The target is a four helix bundle protein from Bacteroidota.

Target sequence: MFDFEKLDVYTVVKDQNNKVIRFLNSNQEIDALLKDYWKKSSLSSVLNLAGGTGRKNTEEKKDFLISARDNIFECASILQTIKDLEWVDEILYQELYEGYEKASKMLLGMYRSYNKREYERQPVPQEENFNL

Starting nanobody sequence: QVQLQESGGGLVQAGGSLRLSCAAAGQTDFEYVPGWFRQAPGKEREFVGTMSWFLDKTYYADSVKGRFIISRDNAKNTVYLQMNSLKPEDTAVYYCAAAAQFSKDPEEYDYWGQGTQVTVSS

The predicted pose of the binder on its target:
Amino acid sequence: MFDFEKLDVYTVVKDQNNKVIRFLNSNQEIDALLKDYWKKSSLSSVLNLAGGTGRKNTEEKKDFLISARDNIFECASILQTIKDLEWVDEILYQELYEGYEKASKMLLGMYRSYNKREYERQPVPQEENFNL
Amino acid sequence: QVQLQESGGGLVQAGGSLRLSCAAAGQTDFEYVPGWFRQAPGKEREFVGTMSWFLDKTYYADSVKGRFIISRDNAKNTVYLQMNSLKPEDTAVYYCAAAAQFSKDPEEYDYWGQGTQVTVSS
């Protein structure tokens, strides 16, 4: 069982990516360049999240979480353009929007969890003194 | 940073009901998974239940399954533990906690309340 398979957010981001891939493969209205960007950003969010779990260094884990979340923001921005151009119906738009919002919040939660645990593991300064 | 505060503890007769509340304050721009734990005097802290409404995942300890229900009011940033059919062995300090993901392991919970006493008399 891979470490990323234990993460709730991996399920969320992977399922979001799957929905986007299925939608784009069946849609004939959306500009090919926008499809390519959306697919790449969506897949990158999954891959950065998964890859980060393989790092031992907490700073590297956090960097991968930031990268995954940046890609979620890119996807959400592209989705808004797609909505403004009327290339997605309202029901699917709301579903995808809610998925991106929740994924973003979960990724931030993980980032902050790593920060909190890193501080709690720092050595406490010892009193230097033997008075004997 | 997130601050959790429990309330609603007290003394109740066996067979009675009690609802605990856990209010969250501070940074709320990220998602939590709530958890409830309890600790009786002289015993290790034990898992009571956790739920993620977004992921449709729910776990309750066998000792409370069917009697305890976790719910949430997002508008108030509050999580509840409804405790029904209470037994003397439910007597403990109850803690709410928050984690970045679904877990039964207290080590996965980054934020903890101060605890509220529940006493069930026979």

All complexes described here are modelled, and the binding outcomes drawn from them are predictions rather than measurements.

## Mutant 1

The edit p.Phe30Tyr (numbered sequentially along the chain) adds a hydroxyl in CDR1 of the starting nanobody, which has no reliable placement on the target. Against this parent, the edit is predicted to leave a poorer binder. The mutant cannot be placed either, so no contact explains the result.

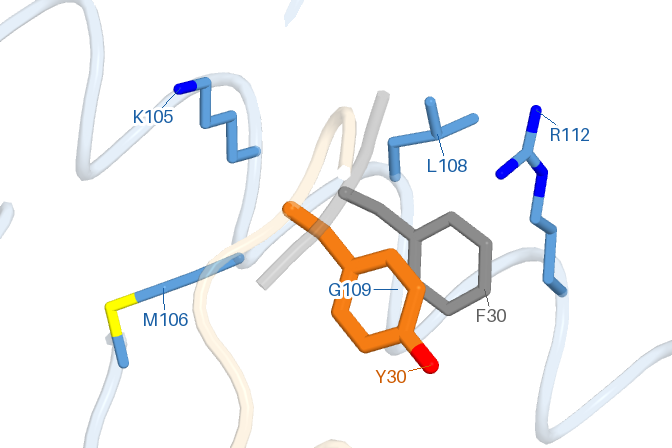
Edit p.Phe30Tyr, with the old side chain gray, the new one orange, and target residues including Lys105, Gly109 and Arg112 blue. In every panel, a dashed line is a polar contact in that particular model; the text goes by what most predictions agree on, which may be fewer bonds.

## Mutant 2

The edits p.Phe30Tyr/p.Val33Asn/p.Phe102Thr alter CDR1 and CDR3 of the same unplaced parent. Computationally, the mutant binds more favorably, and it becomes the parent. Binder Tyr30 lies against target Lys105, Gly109 and Arg112, Thr102 hydrogen-bonds to target Asp8, and Asn33 finds no lasting partner. A small hydroxyl side chain plausibly suits Asp8 better than a phenyl ring, although no edit is isolated.

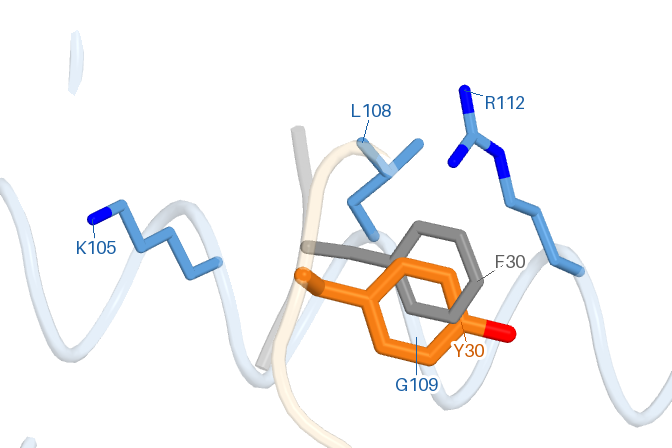
Edit p.Phe30Tyr beside target Lys105, Leu108, Gly109 and Arg112.

## Mutant 3

The edits p.Asp29Gly/p.Phe54Thr/p.Asp110Asn span all three loops. Binder Asp29 forms a salt bridge with target Arg112, and Phe54 rests on target Lys102, Lys105 and Met106. Binder Asp110 hydrogen-bonds to target Ser113, touches Lys116 and pairs with Arg117. Once the edits are introduced, the modelled interaction weakens, and the parent stays.

The binder shifts: Gly29 loses contact, Thr54 keeps only target Lys102 and Met106, and Asn110 bonds through backbone with target Lys116. Losing the acidic partners of the target arginines is a likely cost.

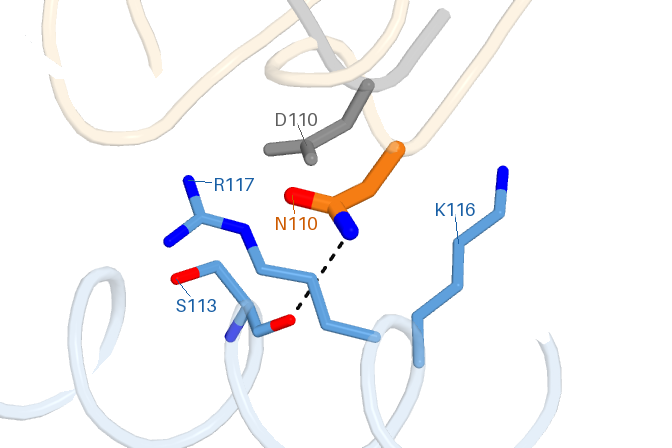
Edit p.Asp110Asn beside target Ser113, Lys116 and Arg117.

## Mutant 4

Before p.Tyr30Phe/p.Phe54Gly/p.Gln101Pro, binder Tyr30 and Phe54 lie along the target helix from Lys102 to Arg112, while Gln101 touches target Leu7 and bonds to the backbone of Lys6 and Asp8. In terms of predicted binding, the edits make the nanobody far superior to the parent, and they are carried forward.

Binder Phe30 meets target Leu108, Gly109 and Arg112, Gly54 forms a backbone hydrogen bond with target Lys102, and Pro101 touches target Leu7 and Met110. Binder Asn33 and Ser52 gain contacts with target Asp8, and Leu55 with target Thr11. Glycine may let CDR2 settle closer, but the credit cannot be divided.

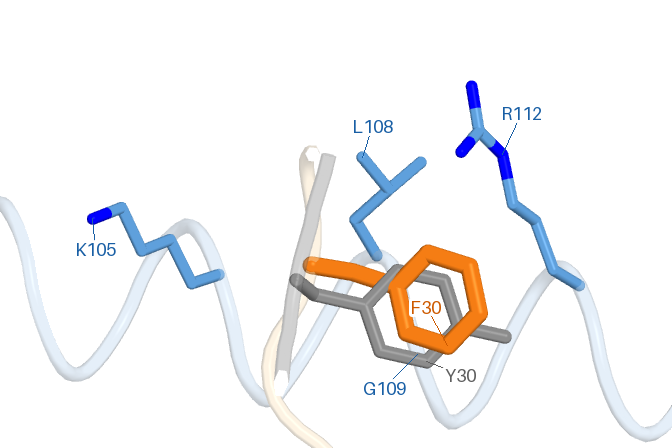
Edit p.Tyr30Phe beside target Lys105, Leu108, Gly109 and Arg112.

## Mutant 5

The edit p.Pro101Gln reverts the CDR3 proline that touches target Leu7 and Met110. This mutant is expected to bind more avidly than the parent, which it replaces. Binder Gln101 rests on target Leu7 and Asp8, bonding to the Lys6 and Asp8 backbone and the Asp8 side chain. That aspartate regains its bond to binder Thr102, while losing the Asn33 bond and Ser52 packing. The glutamine amide probably satisfies polar groups that a proline ring cannot.

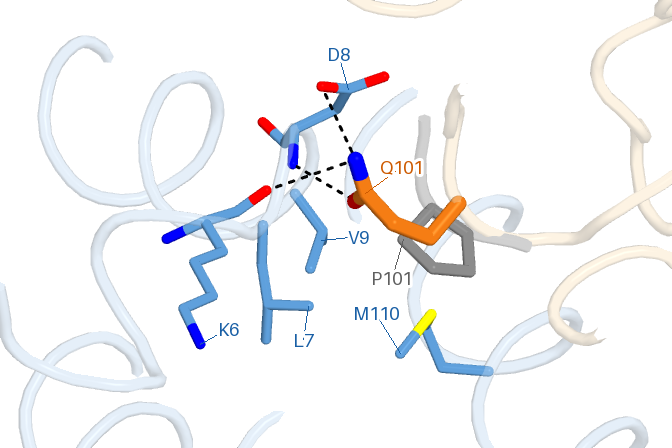
Edit p.Pro101Gln beside target Lys6, Leu7, Asp8 and Met110.

## Mutant 6

The edits p.Phe30Tyr/p.Glu31Ile/p.Asn33Ser lie in CDR1, where Phe30 covers target Gly109 and Arg112, and Glu31 and Asn33 graze target Lys105 and Asp8, respectively. Against the parent, they are predicted to leave a poorer binder. Binder Tyr30 adds target Leu108, and Ile31 fits against target Lys102, Lys105 and Met106. Binder Tyr32 reaches target Gly109 as Ala100 leaves it. Disturbed CDR3 packing may matter, but the contacts offer no clear explanation.

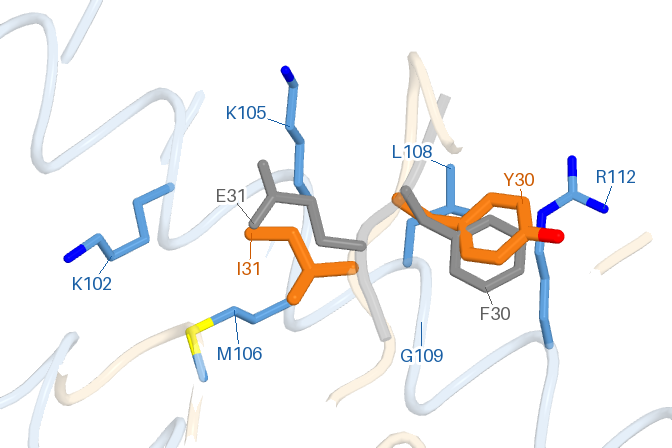
Edits p.Phe30Tyr/p.Glu31Ile beside target Lys102, Lys105, Met106 and Arg112.

## Mutant 7

The edits p.Phe30Tyr/p.Ser52Arg/p.Gly54Ile change the same phenylalanine along with binder Ser52 and Gly54, which hydrogen-bond to target Asp8 and Lys102, respectively. Computationally, the mutant binds far less favorably than the parent. No dependable complex emerges. Added bulk in CDR2 may obstruct the approach, though there are no contacts to confirm this.

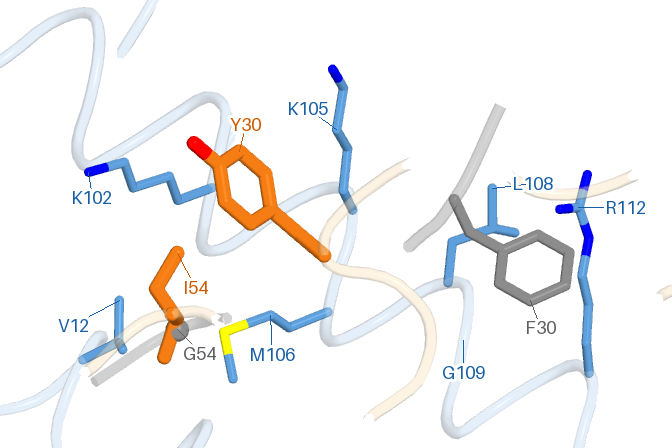
Edits p.Phe30Tyr/p.Gly54Ile with target Val12, Lys102, Met106 and Arg112.

## Mutant 8

In p.Thr28Asp/p.Phe30Ser/p.Glu31His, the binder exchanges an unengaged threonine, the ring over target Gly109 and Arg112, and the glutamate near target Lys105. Once these edits are introduced, the predicted interaction weakens. Binder Asp28 pairs with target Arg112 and His31 leans on target Lys105, while Ser30 touches only target Leu108. The new salt bridge may not repay the lost aromatic packing.

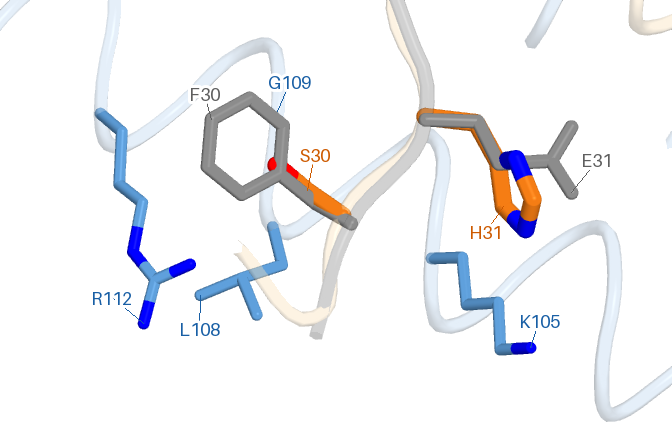
Edits p.Phe30Ser/p.Glu31His beside target Lys105, Leu108, Gly109 and Arg112.

## Mutant 9

The edits p.Ala100Tyr/p.Glu107Asp/p.Tyr111Asp fall in CDR3, where Ala100 sits on target Gly109 and Met110, Glu107 brushes target Arg117, and Tyr111 lies against target Lys116. For binding, the edits are expected to make the nanobody inferior to the parent. Binder Tyr100 meets target Met110 and Ser113, Asp107 remains peripheral, and Asp111 pairs with Lys116. Binder Thr102 loses its bond to target Asp8, suggesting that the larger residue at 100 may disturb the loop.

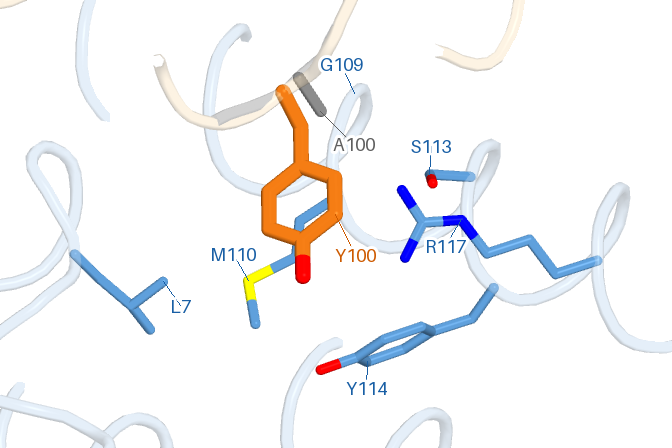
Edit p.Ala100Tyr beside target Gly109, Met110 and Ser113.

## Mutant 10

The edits p.Asp29Gly/p.Phe30Ser/p.Tyr111Asp remove the binder's acid and ring at target Arg112 and its ring at target Lys116. The mutant is predicted to bind less avidly than the parent. Binder Gly29 and Ser30 hold no stable contact. Their disengagement probably outweighs new salt bridges from binder Asp111 and Glu31 to target Lys116 and Lys105, respectively.

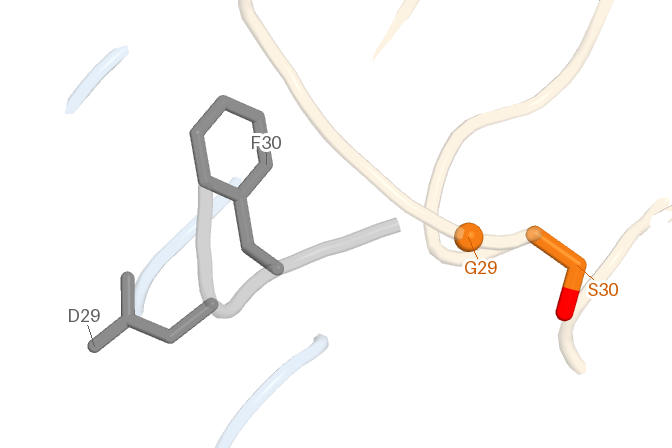
Edits p.Asp29Gly/p.Phe30Ser, with the parent overlaid on the new pose and no target residue near enough to draw.

## Mutant 11

Of the binder residues changed by p.Thr28Glu/p.Asp56Tyr/p.Ala100Val, only Ala100 consistently touches the target, at Gly109 and Met110. Against the parent, the edits are predicted to leave a much poorer binder. Binder Glu28 stays free, Tyr56 reaches target Lys102, and Val100 adds target Ser113. These gains do not explain the decline, though a branched valine might crowd the helix where alanine fits.

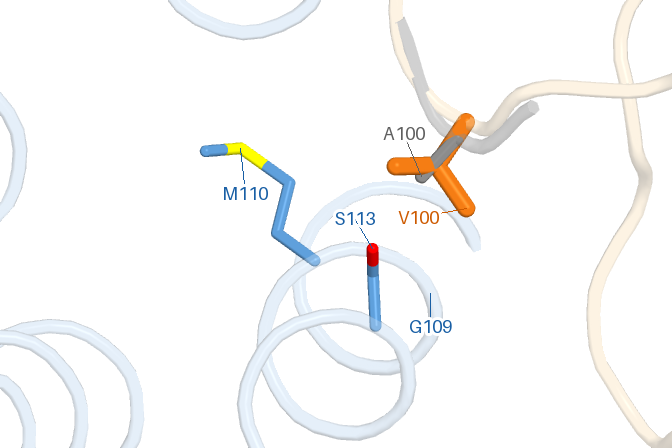
Edit p.Ala100Val beside target Gly109, Met110 and Ser113.

## Mutant 12

The edit p.Tyr111Asn replaces only the binder ring lying against target Lys116. Computationally, the mutant binds unfavorably compared with the parent. Binder Asn111 scarcely reaches the lysine, although neighbouring Asp110 gains contacts with target Ser113 and Lys116. A short amide probably cannot cover the lysine's aliphatic stem as a ring does.

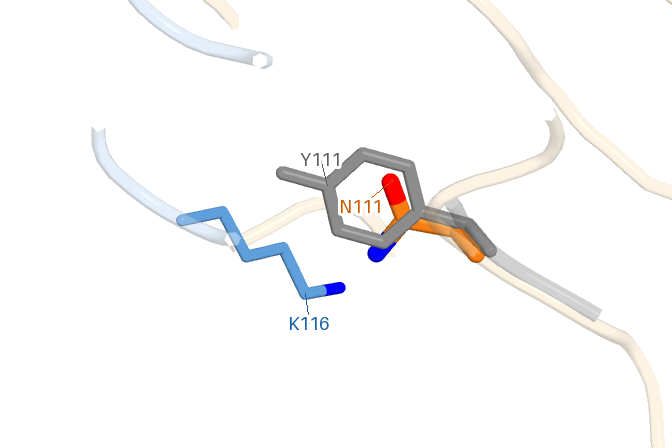
Edit p.Tyr111Asn beside target Lys116.

## Mutant 13

The edit p.Tyr111Ile substitutes an aliphatic side chain for the same ring at target Lys116. Once it is introduced, the modelled interaction weakens. Binder Ile111 makes only glancing contact, suggesting that hydrophobicity is insufficient without the reach or flat face of tyrosine.

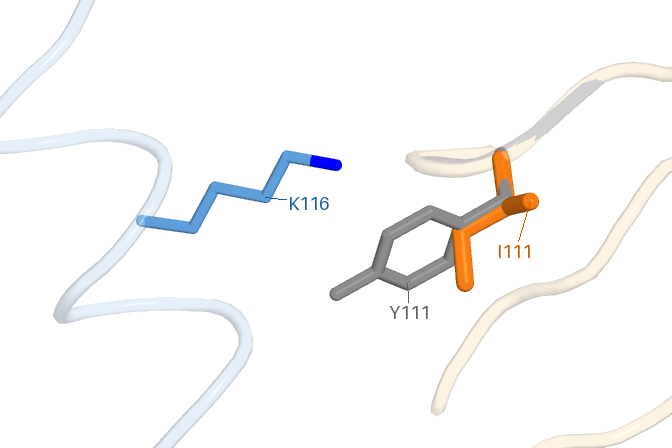
Edit p.Tyr111Ile beside target Lys116.

## Mutant 14

The edit p.Ser52Arg replaces the CDR2 serine that hydrogen-bonds to target Asp8. In terms of computed binding, it makes the nanobody inferior to the parent. Binder Arg52 forms a salt bridge with Asp8, and binder Glu31 and Leu55 gain contacts, but Gly54 loses its backbone bond with target Lys102. Despite the complementary charge, arginine may be too long to preserve the seating of CDR2.

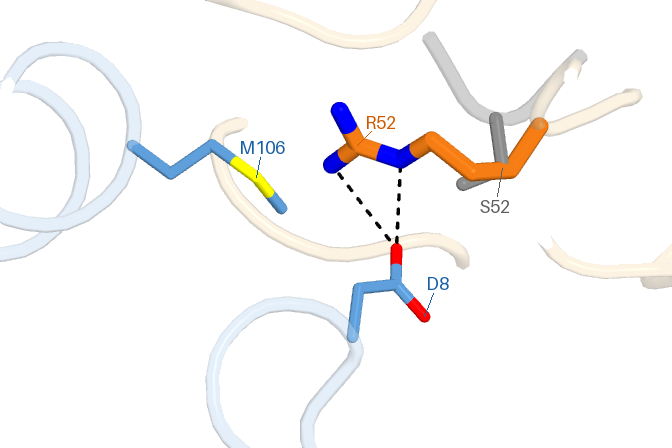
Edit p.Ser52Arg beside target Asp8 and Met106.

## Mutant 15

The edits p.Gln27Arg/p.Trp53Ile/p.Gln101Ala replace an unengaged binder glutamine, a tryptophan skimming target Lys102, and the glutamine bonded to target Lys6 and Asp8. The mutant is expected to bind far less avidly than the parent. Binder Arg27 approaches target Arg112, Ile53 lacks a partner, and Ala101 hardly reaches target Leu7 and Asp8. Binder Thr102 also releases Asp8, although Asn33 bonds to it. Lost CDR3 hydrogen bonds and charge repulsion may both contribute.

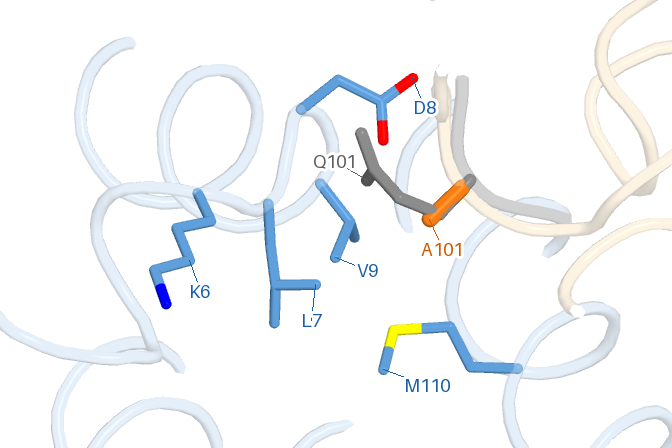
Edit p.Gln101Ala beside target Lys6, Leu7 and Asp8.

## Mutant 16

The edits p.Phe30Tyr/p.Thr102Ser/p.Lys104Glu alter the binder's ring on target Gly109 and Arg112, its threonine bonded to target Asp8, and a lysine without lasting contact. Against the parent, predicted binding is essentially unchanged, and the parent is retained. Binder Tyr30 moves to target Lys102 and Lys105, Asp29 pairs with the latter, Ser102 keeps the Asp8 bond, and Glu104 stays free. Conserving the ring and hydroxyl plausibly suffices.

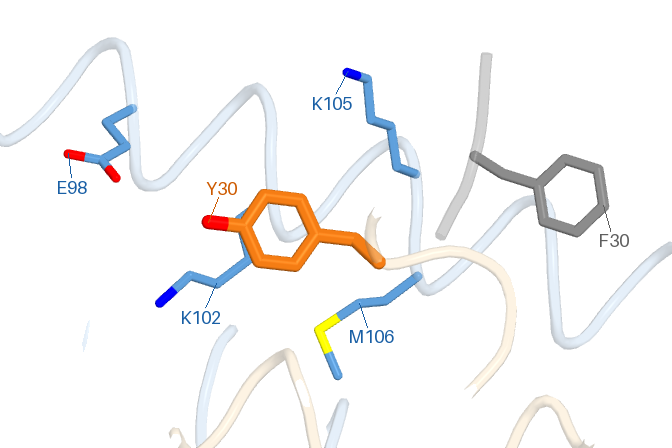
Edit p.Phe30Tyr, with the parent overlaid on the new pose, beside target Glu98, Lys102, Lys105 and Met106.

## The best design and the target's preferences

Mutant 5 ranks highest, with a confidently modelled interface and far better predicted binding than the start, from which it differs by p.Val33Asn/p.Phe54Gly/p.Phe102Thr.

Final sequence: QVQLQESGGGLVQAGGSLRLSCAAAGQTDFEYNPGWFRQAPGKEREFVGTMSWGLDKTYYADSVKGRFIISRDNAKNTVYLQMNSLKPEDTAVYYCAAAAQTSKDPEEYDYWGQGTQVTVSS

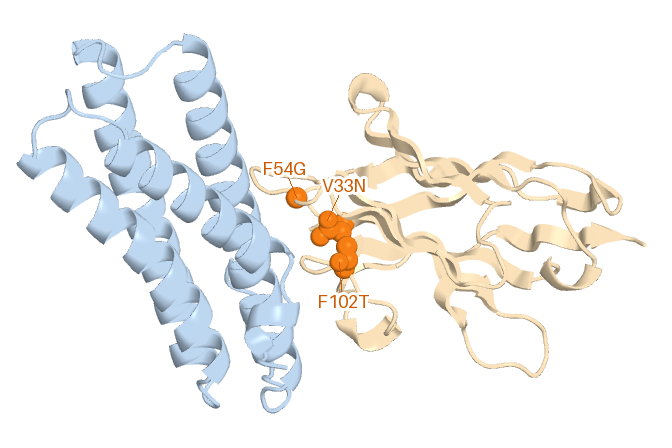
The whole final complex, with the target pale blue, the binder pale orange, and side chains differing from the start as orange spheres.

Around target Asp8, the predictions favor neutral hydrogen-bonding side chains on the binder: Ser52, Gln101 and a small hydroxyl residue at 102. Beside them, binder Leu55 rests on target Asp8 and Thr11. Against the target helix bearing Lys102, Gly109 and Met110, the favored binder residues are small, Gly54 and Ala100.

Farther along that helix, the basic residues appear to want acids and aromatic rings. Binder Asp29 and Phe30 engage target Arg112, binder Glu108 and Asp110 pair with target Arg117, and binder Tyr111 covers target Lys116. In a well-placed complex, single edits support only the preferences at 52, 101 and 111; the rest are inferred from combined edits or contacts.

The predictions disfavor adding bulk at binder positions 52, 54 and 100, removing the rings at 30 and 111, neutralizing Asp29 or Asp110, and replacing Gln101. They favor preserving this close fit over adding a salt bridge at its expense.